# Substitutions in a nanobody against a Bacillales glyoxalase

The starting design is a nanobody, numbered sequentially along its chain, and its target is a glyoxalase from Bacillales.

Starting design: QVQLQESGGGLVQAGGSLRLSCVASGRISDDYTMVWFRQAPGKERKFVAAIQDERTMYAESVKGRFTISRDNAKNTVHLQMNSLKPEDTAVYYCHSYDHLLRVSYWGKGTQVTVSS

Target: MTEYLESIHHVQLAAPVGGEEKARRFYKDILGFTEVEKPAQMRANGGCWFEQGSISLHIGIETPFVPAERAHPALYTSHLEDLAERLQQYQIDVEFDTRYEGYKRFYVYDPFRNRIEILQRES

Backbone model:
């Protein structure tokens, strides 16, 4: 069978109108992403683009905005416990989950209630 | 509404053991994760251990010394703490996340003090 797909290019999440600064506080200032410039033809739509390592994450403006109940990205880390502690320093709750054998993981919610899964392989 | 009540804390000498319990009361679904966190004075809360569906997870600093378990007949979770060290001194909090209702609850904490 032909492998038509190769990799994830980016993940798109959404935020309500005016959510850009909250997105920067969460993804850039807390999670350590770098904000990158959007193409000129897309800037009028608002939102922010972020990168960290091989991760490309886009926050688009959506009206009306309602966070998905189940849909979410999952991001690897080798610093799960340190990141959980950092999130709590910023008064952001983390919701640990043990159901995925071979991994340590927790869920965290961005300012718009988008669910983000953070996981690390158990050694 | 769920209430969590921790018990079993106290003063113990280094190398000793304590057993913490957390009892959940109220309307609880069958799909929840129970977590122990701890907070030393002037420090942030840190993850200690979690249990869900008989699967467990431990912080590296307690692995091999602490054991989390659940009483299948009751809404009770235990944390067996062996080989205690002064750095284990903290308030230990029970936390519950109900995956069906998507709500979380916190206990009020129980003090564990390990003297050298």
């Amino acid at each position: 069978m032909t492998e038509y797909l190769e990799s994830i290019h980016h993940v798109q999440l959404a935020a309500p109108v005016g959510g850009e600064e909250k997105a920067r506080r969460f993804y850039k200032d807390i999670l350590g992403f770098t904000e990158v410039e959007k193409p000129a033809q897309m800037r009028a739509n608002g939102g922010c683009w972020f990168e960290q390592g091989s991760i490309s994450l886009h926050i688009g403006i959506e009206t009306p905005f309602v966070p998905a109940e189940r849909a979410h990205p999952a991001l690897y880390t080798s610093h799960l416990e340190d990141l959980a502690e950092r999130l709590q320093q910023y008064q952001i709750d983390v919701e640990f989950d043990t159901r995925y054998e071979g991994y340590k993981r927790f869920y965290v919610y961005d300012p718009f209630r988008n669910r983000i899964e953070i996981l690390q392989r158990e050694s | 509404q769920v209430q969590l009540q921790e018990s079993g804390g106290g003063l113990v000498q280094a190398g000793g053991s304590l057993r913490l319990s957390c009892v959940a009361s109220g309307r609880i679904s069958d799909d929840y994760t129970m977590v122990w966190f701890r907070q030393a004075p002037g420090k942030e809360r840190k993850f200690v251990a979690a249990i869900q569906d008989e699967r467990t997870m431990y912080a590296e600093s307690v692995k091999g010394r602490f054991t989390i378990s659940r009483d299948n007949a009751k809404n009770t979770v235990h944390l067996q703490m062996n080989s205690l060290k002064p750095e284990d001194t903290a308030v230990y909090y029970c936390h519950s996340y109900d995956h069906l209702l998507r709500v979380s609850y916190w206990g009020k904490g129980t003090q564990v003090t390990v003297s050298s």

The nanobody lies across the target's loop from Glu95 to Glu101, meeting it with CDR2, CDR3 and the framework residues Phe37 and Phe47. The framework also touches a target helix bearing Glu85, Gln88 and Gln89. All structures and binding effects here are computed, not measured.

Each candidate modifies the running best, and its substitutions carry forward only if it takes that place.

## 1. A59D/S104A

Binder Ala59 grazes target Glu81, and binder Ser104 grazes target Glu95. How would affinity compare with A59D/S104A?

Predicted affinity is far lower, and no reliable pose emerges. An aspartate near Glu81 might be repelled, but neither substitution is tested alone.

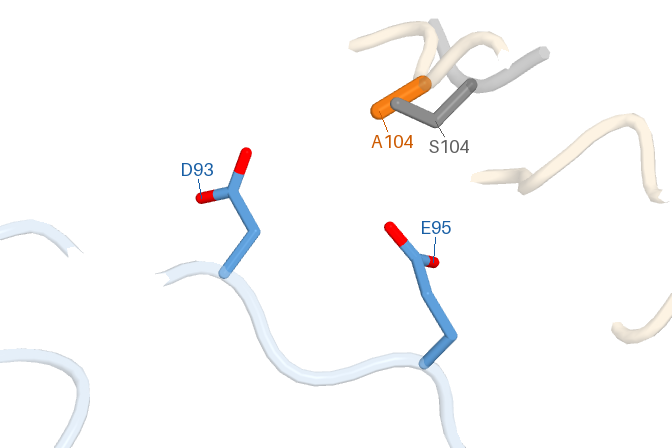
S104A overlaid on the earlier pose near target Asp93 and Glu95, with the old side chain gray, the new orange and target residues blue. Dashes in these pictures mark polar contacts in a single prediction; the description keeps to bonds found in a majority of the models.

## 2. Q52R/Y97W

Binder Gln52 hydrogen-bonds to target Thr98 and packs against Arg99; binder Tyr97 contacts target Glu95 and Tyr109. What happens with Q52R/Y97W?

Predicted binding stays level. Arg52 forms a salt bridge with target Asp97 but approaches Arg99 and Arg105, while Trp97 hydrogen-bonds to Glu95 instead of Tyr109. Gains and costs may cancel.

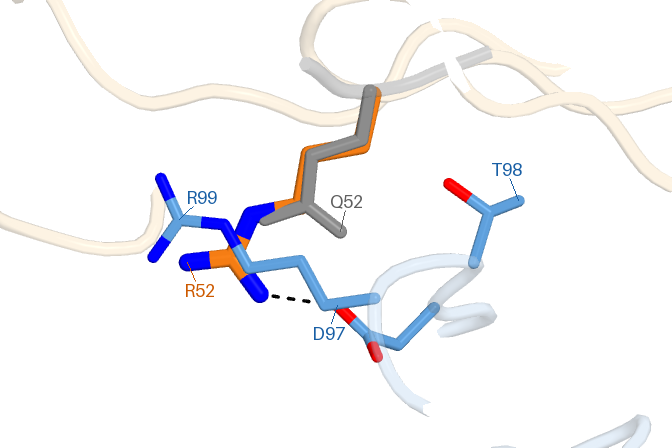
Q52R beside target Asp97, Thr98 and Arg99.

## 3. M57L

Binder Met57, in CDR2, rests against target Phe96, Thr98 and Lys104. Claim: M57L improves predicted binding. Agree or disagree?

Agree, and it becomes the running best. Leu57 keeps the Thr98 and Lys104 contacts, and binder Gln52 engages Thr98 more fully. The shorter, less flexible side chain may let CDR2 settle against the loop.

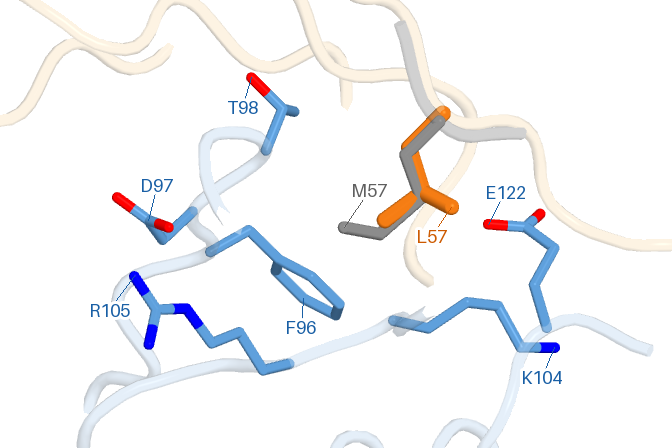
M57L among target Phe96, Thr98 and Lys104.

## 4. R55H/A59Y

Binder Arg55 packs against target Thr98, while binder Ala59 only brushes Glu81. Imagine R55H/A59Y: how would affinity compare?

It is predicted to be far lower, with no dependable pose. Tyrosine may crowd position 59, or histidine may lack arginine's reach; the pair leaves this open.

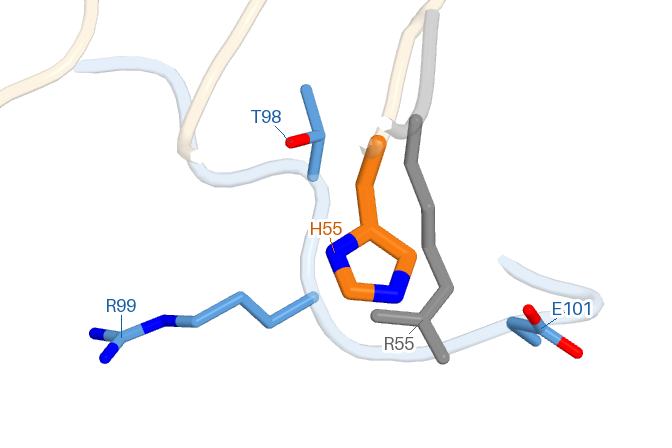
R55H near target Thr98, Arg99 and Glu101.

## 5. Q52T

Binder Gln52 now hydrogen-bonds to target Asp97 and Thr98 and lies against Arg99. What does Q52T do to binding?

Predicted binding improves, giving a new running best. Thr52 retains hydrogen bonding to Thr98, and binder His99 gains contacts with target Asp97 and Arg99. A short hydroxyl side chain plausibly allows a closer approach.

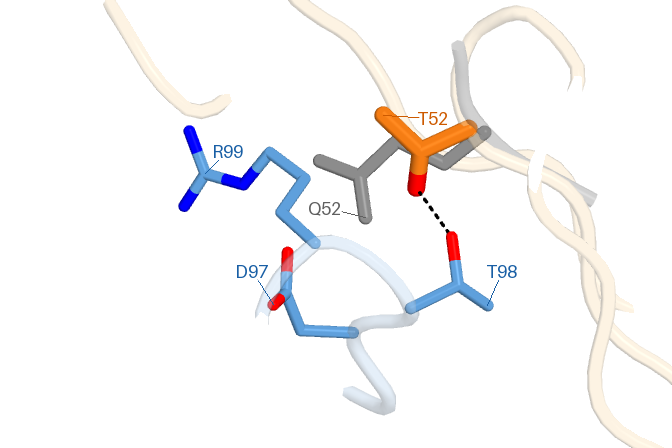
Q52T beside target Asp97, Thr98 and Arg99.

## 6. H99F

Binder His99, in CDR3, packs against and hydrogen-bonds to target Asp97 and Arg99. Claim: H99F is predicted to bind better. Agree or disagree?

Disagree; modelled binding is far worse, and the pose is uncertain. Phenylalanine supplies a ring but none of histidine's hydrogen bonding, probably leaving these charged residues poorly partnered.

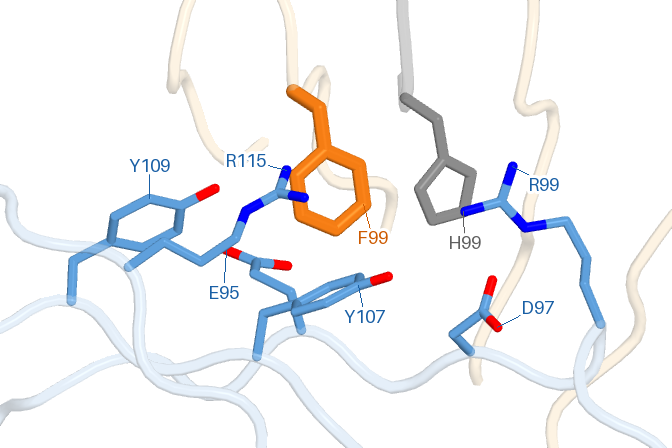
H99F overlaid on the earlier pose near target Asp97, Arg99 and Tyr107.

## 7. S104R

Binder Ser104, in CDR3, hydrogen-bonds to target Glu95. How would affinity compare with S104R?

Predicted affinity is lower, although Arg104 forms salt bridges with target Asp93 and Glu95. It also nears target Arg113, and binder His99 and Arg102 lose packing. The bulkier residue may unsettle CDR3.

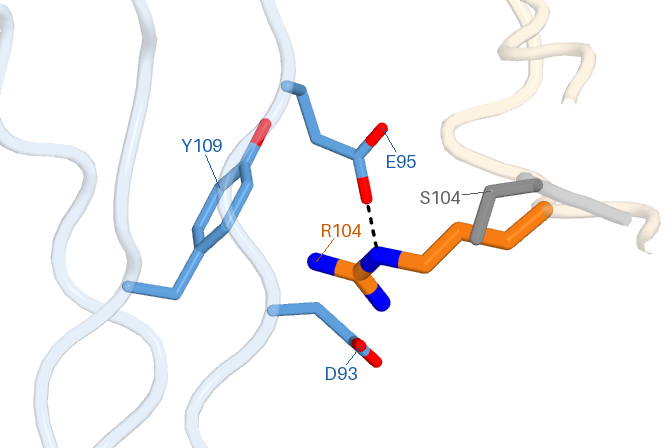
S104R near target Asp93, Glu95 and Tyr109.

## 8. D31N

Binder Asp31, in CDR1, forms a salt bridge with target Arg99. What happens with D31N?

Predicted binding barely moves. Asn31 makes no lasting target contact, so the bridge seems to contribute little, perhaps because water competes for both charges.

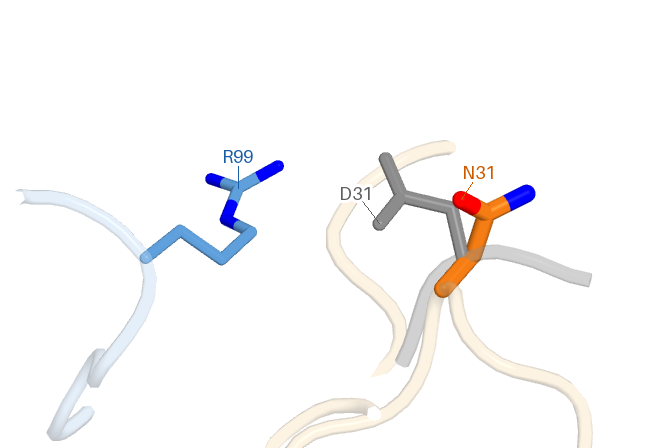
D31N near target Arg99.

## 9. T52S/T56P

Binder Thr52 hydrogen-bonds to target Thr98, which binder Thr56 just skims. Claim: T52S/T56P improves predicted binding. Agree or disagree?

Agree, and both substitutions enter the running best. Ser52 adds packing against Thr98 and a hydrogen bond to its backbone. Pro56 makes no steady contact but may stiffen CDR2. Either could be responsible.

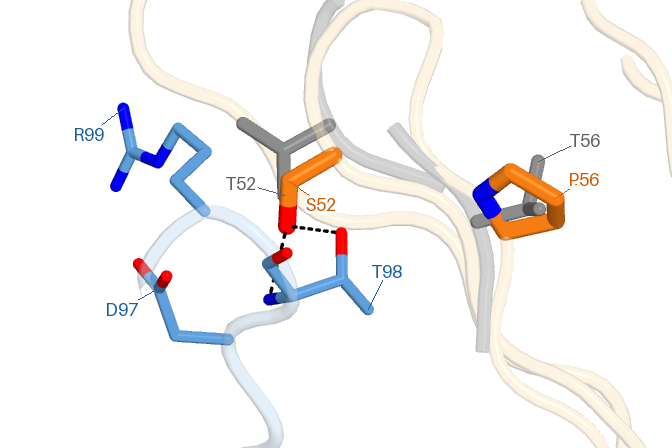
T52S/T56P beside target Asp97, Thr98 and Arg99.

## 10. H99F

Binder His99 now hydrogen-bonds to target Asp97 and packs against Tyr107. How would affinity compare with H99F in this setting?

Predicted affinity is far lower, without a trustworthy pose. An aromatic neighbor apparently cannot compensate for losing the bond to Asp97.

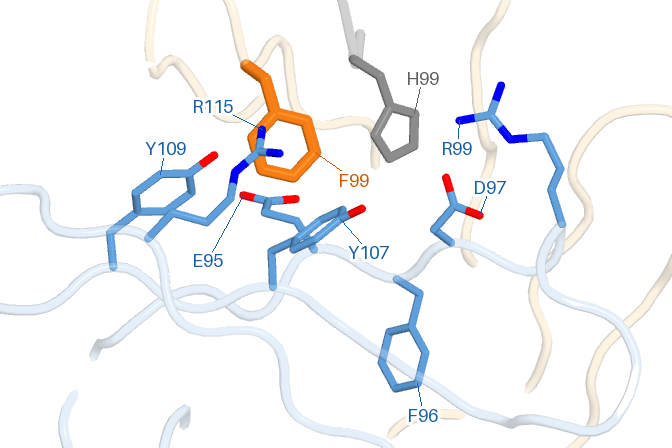
H99F overlaid on the earlier pose near target Asp97 and Tyr107.

## 11. S104R

Binder Ser104 now only grazes target Asp93 and Glu95. What does S104R do here?

Predicted binding deteriorates. Arg104 bridges both carboxylates, but binder Leu57 loses contact with target Phe96, and binder Arg102 its packing against Glu69. The charge pairs seemingly do not repay the rearrangement.

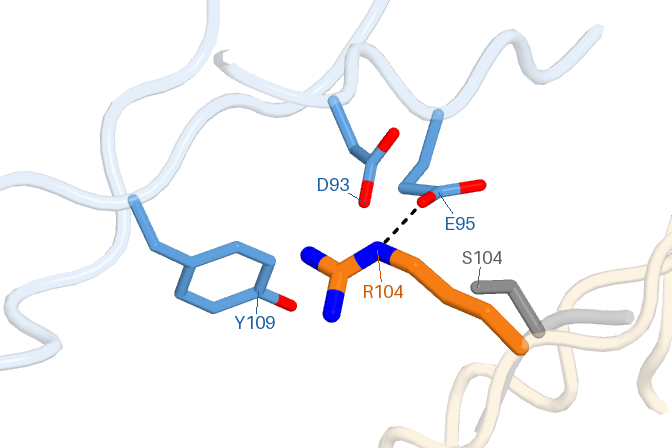
S104R beside target Asp93 and Glu95.

## 12. T33Y

Binder Thr33, in CDR1, packs against target Phe96 and hydrogen-bonds to its backbone. Claim: T33Y is predicted to bind better. Agree or disagree?

Disagree; predicted binding is far worse, with no convincing pose. Tyrosine is probably too large, and its hydroxyl too distant to make the same bond.

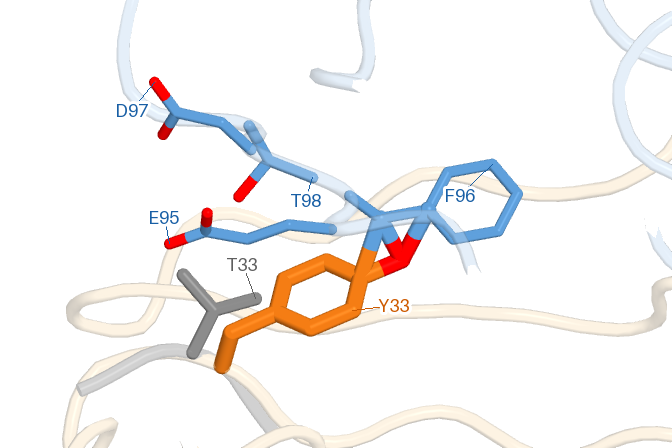
T33Y near target Glu95, Phe96 and Asp97.

## 13. S52T/H99F

Binder Ser52 hydrogen-bonds to target Thr98, and binder His99 to target Asp97. Imagine S52T/H99F: how would affinity compare?

It is predicted to be far lower, and the pose is unresolved. H99F alone does the same, so it suffices to explain the loss.

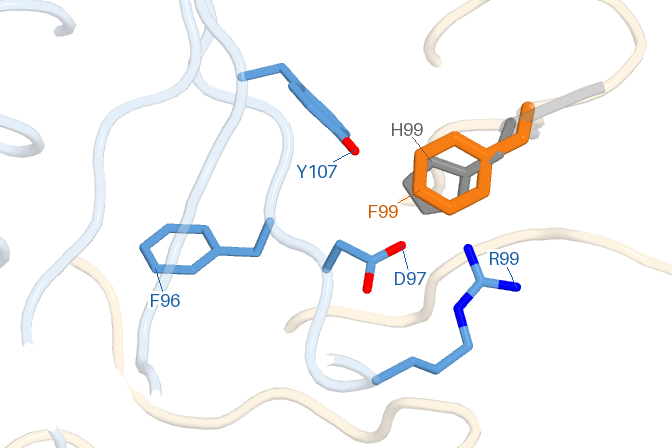
H99F overlaid on the earlier pose near target Phe96, Asp97 and Tyr107.

## 14. S52T/S104R

Binder Ser52 contacts target Thr98 and Arg99, while binder Ser104 brushes Asp93 and Glu95. What happens with S52T/S104R?

Predicted binding weakens. Thr52 keeps its hydrogen bonds but stops packing against Thr98, and Arg104 again forms salt bridges. The result resembles S104R alone, making arginine the likelier cause.

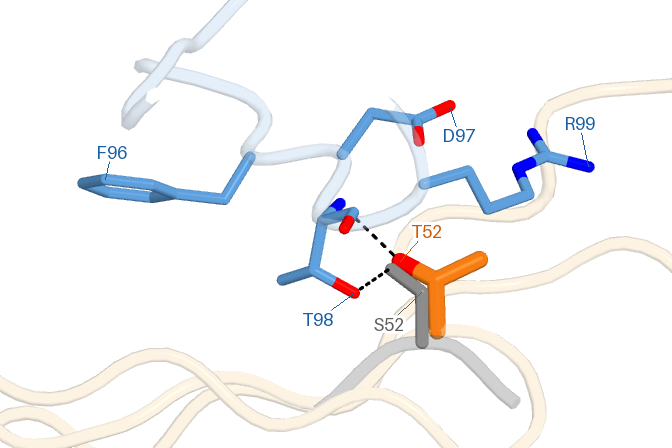
S52T beside target Asp97, Thr98 and Arg99.

## 15. T33S

Binder Thr33 meets target Phe96 through packing and a backbone hydrogen bond. Claim: T33S improves predicted binding. Agree or disagree?

Disagree; it is computed to be far worse. Ser33 keeps the bond but loses the packing, and binder Phe37 leaves target Val94 and Phe96. Threonine's methyl group may help organize this hydrophobic patch.

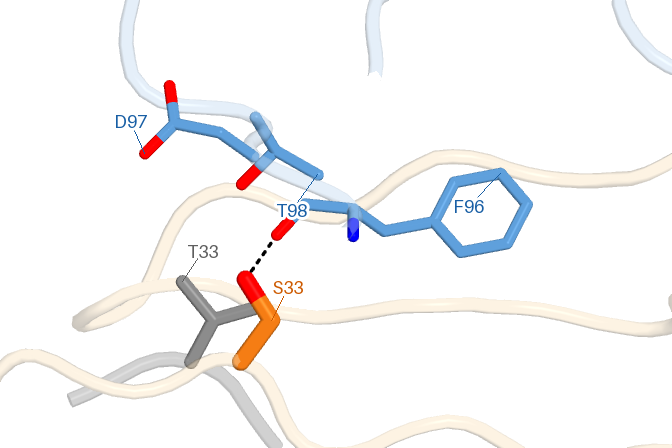
T33S near target Phe96, Asp97 and Thr98.

## 16. S52N

Binder Ser52 hydrogen-bonds to both the side chain and backbone of target Thr98. How would affinity compare with S52N?

Predicted affinity is lower. Asn52 keeps the backbone bonding but loses the side-chain bond and its packing against Thr98. An amide seems to fit less well than a small hydroxyl.

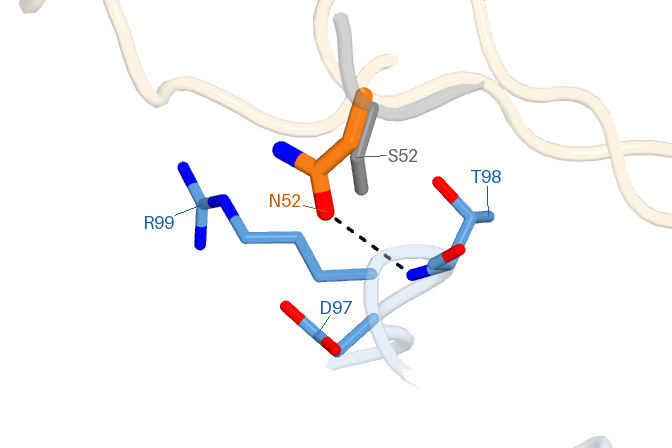
S52N beside target Asp97, Thr98 and Arg99.

## 17. I51R

Binder Ile51, in CDR2, scarcely reaches target Thr98. What happens with I51R?

Predicted binding declines. Arg51 is just as marginal, and binder Asp53 and Arg102 lose packing. Its own contacts offer no explanation; the isoleucine may support CDR2 from within.

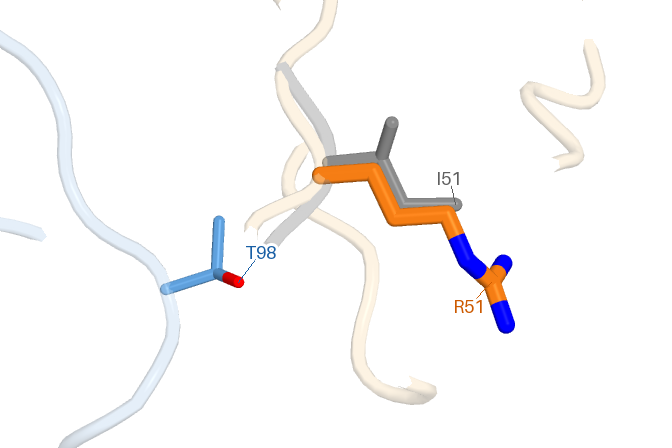
I51R near target Thr98.

## 18. Y58F

Binder Tyr58, in CDR2, lightly touches target Glu81. Claim: Y58F is predicted to bind better. Agree or disagree?

Disagree; the prediction is about equal. Phe58 makes the same glancing contact, suggesting that the hydroxyl contributes little.

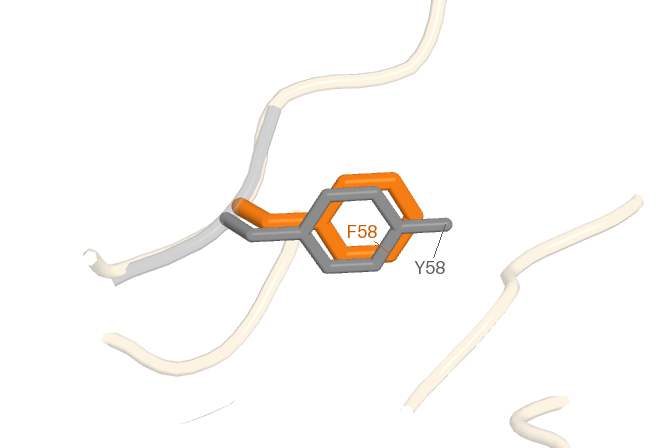
Y58F, with no target residue close enough to draw.

## 19. T33S/S52T

Binder Thr33 contacts target Phe96, and binder Ser52 contacts Thr98 and Arg99. Imagine T33S/S52T: how would affinity compare?

It is predicted to be far lower. Both residues keep their hydrogen bonds, and Ser33 even packs against Phe96, yet binder Phe37 again loses target Val94 and Phe96. As with T33S alone, the missing methyl group may act through its neighbors.

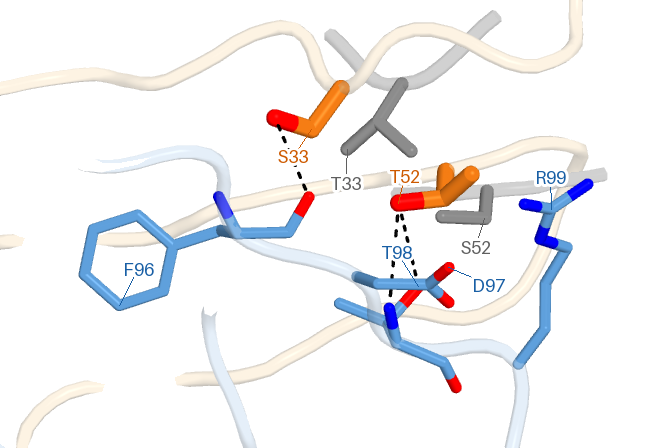
T33S/S52T beside target Phe96, Asp97, Thr98 and Arg99.

## What this target wants

The best design is candidate 9, which differs from the start by Q52S/T56P/M57L. Its predicted binding is far better than the start's, with moderate confidence in the interface.

Final design: QVQLQESGGGLVQAGGSLRLSCVASGRISDDYTMVWFRQAPGKERKFVAAISDERPLYAESVKGRFTISRDNAKNTVHLQMNSLKPEDTAVYYCHSYDHLLRVSYWGKGTQVTVSS

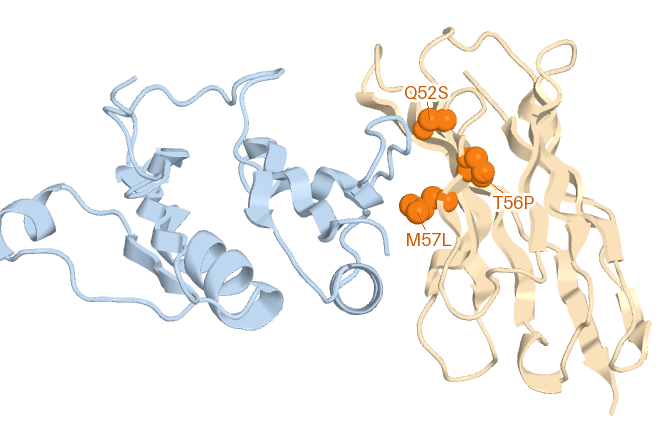
The final complex, with the target pale blue, the binder pale orange and the changed side chains as orange spheres.

The predictions favor a close fit along the target's loop from Val94 to Arg99. On the binder, that means a small hydroxyl side chain at 52 for target Thr98, leucine at 57 against Phe96, Thr98 and Lys104, and histidine at 99 for Asp97. Position 33 calls for threonine, with binder Phe37 and Phe47 completing the patch around target Phe96. Proline at 56 is compatible, though its own contribution is unknown, and the binder's Asp31 charge and Tyr58 hydroxyl appear dispensable.

The predictions disfavor serine or tyrosine at binder position 33, phenylalanine at 99, asparagine at 52, and arginine at 51 or 104, even where it adds salt bridges. Changing binder Ala59 also looks risky, although it is only tested alongside other substitutions.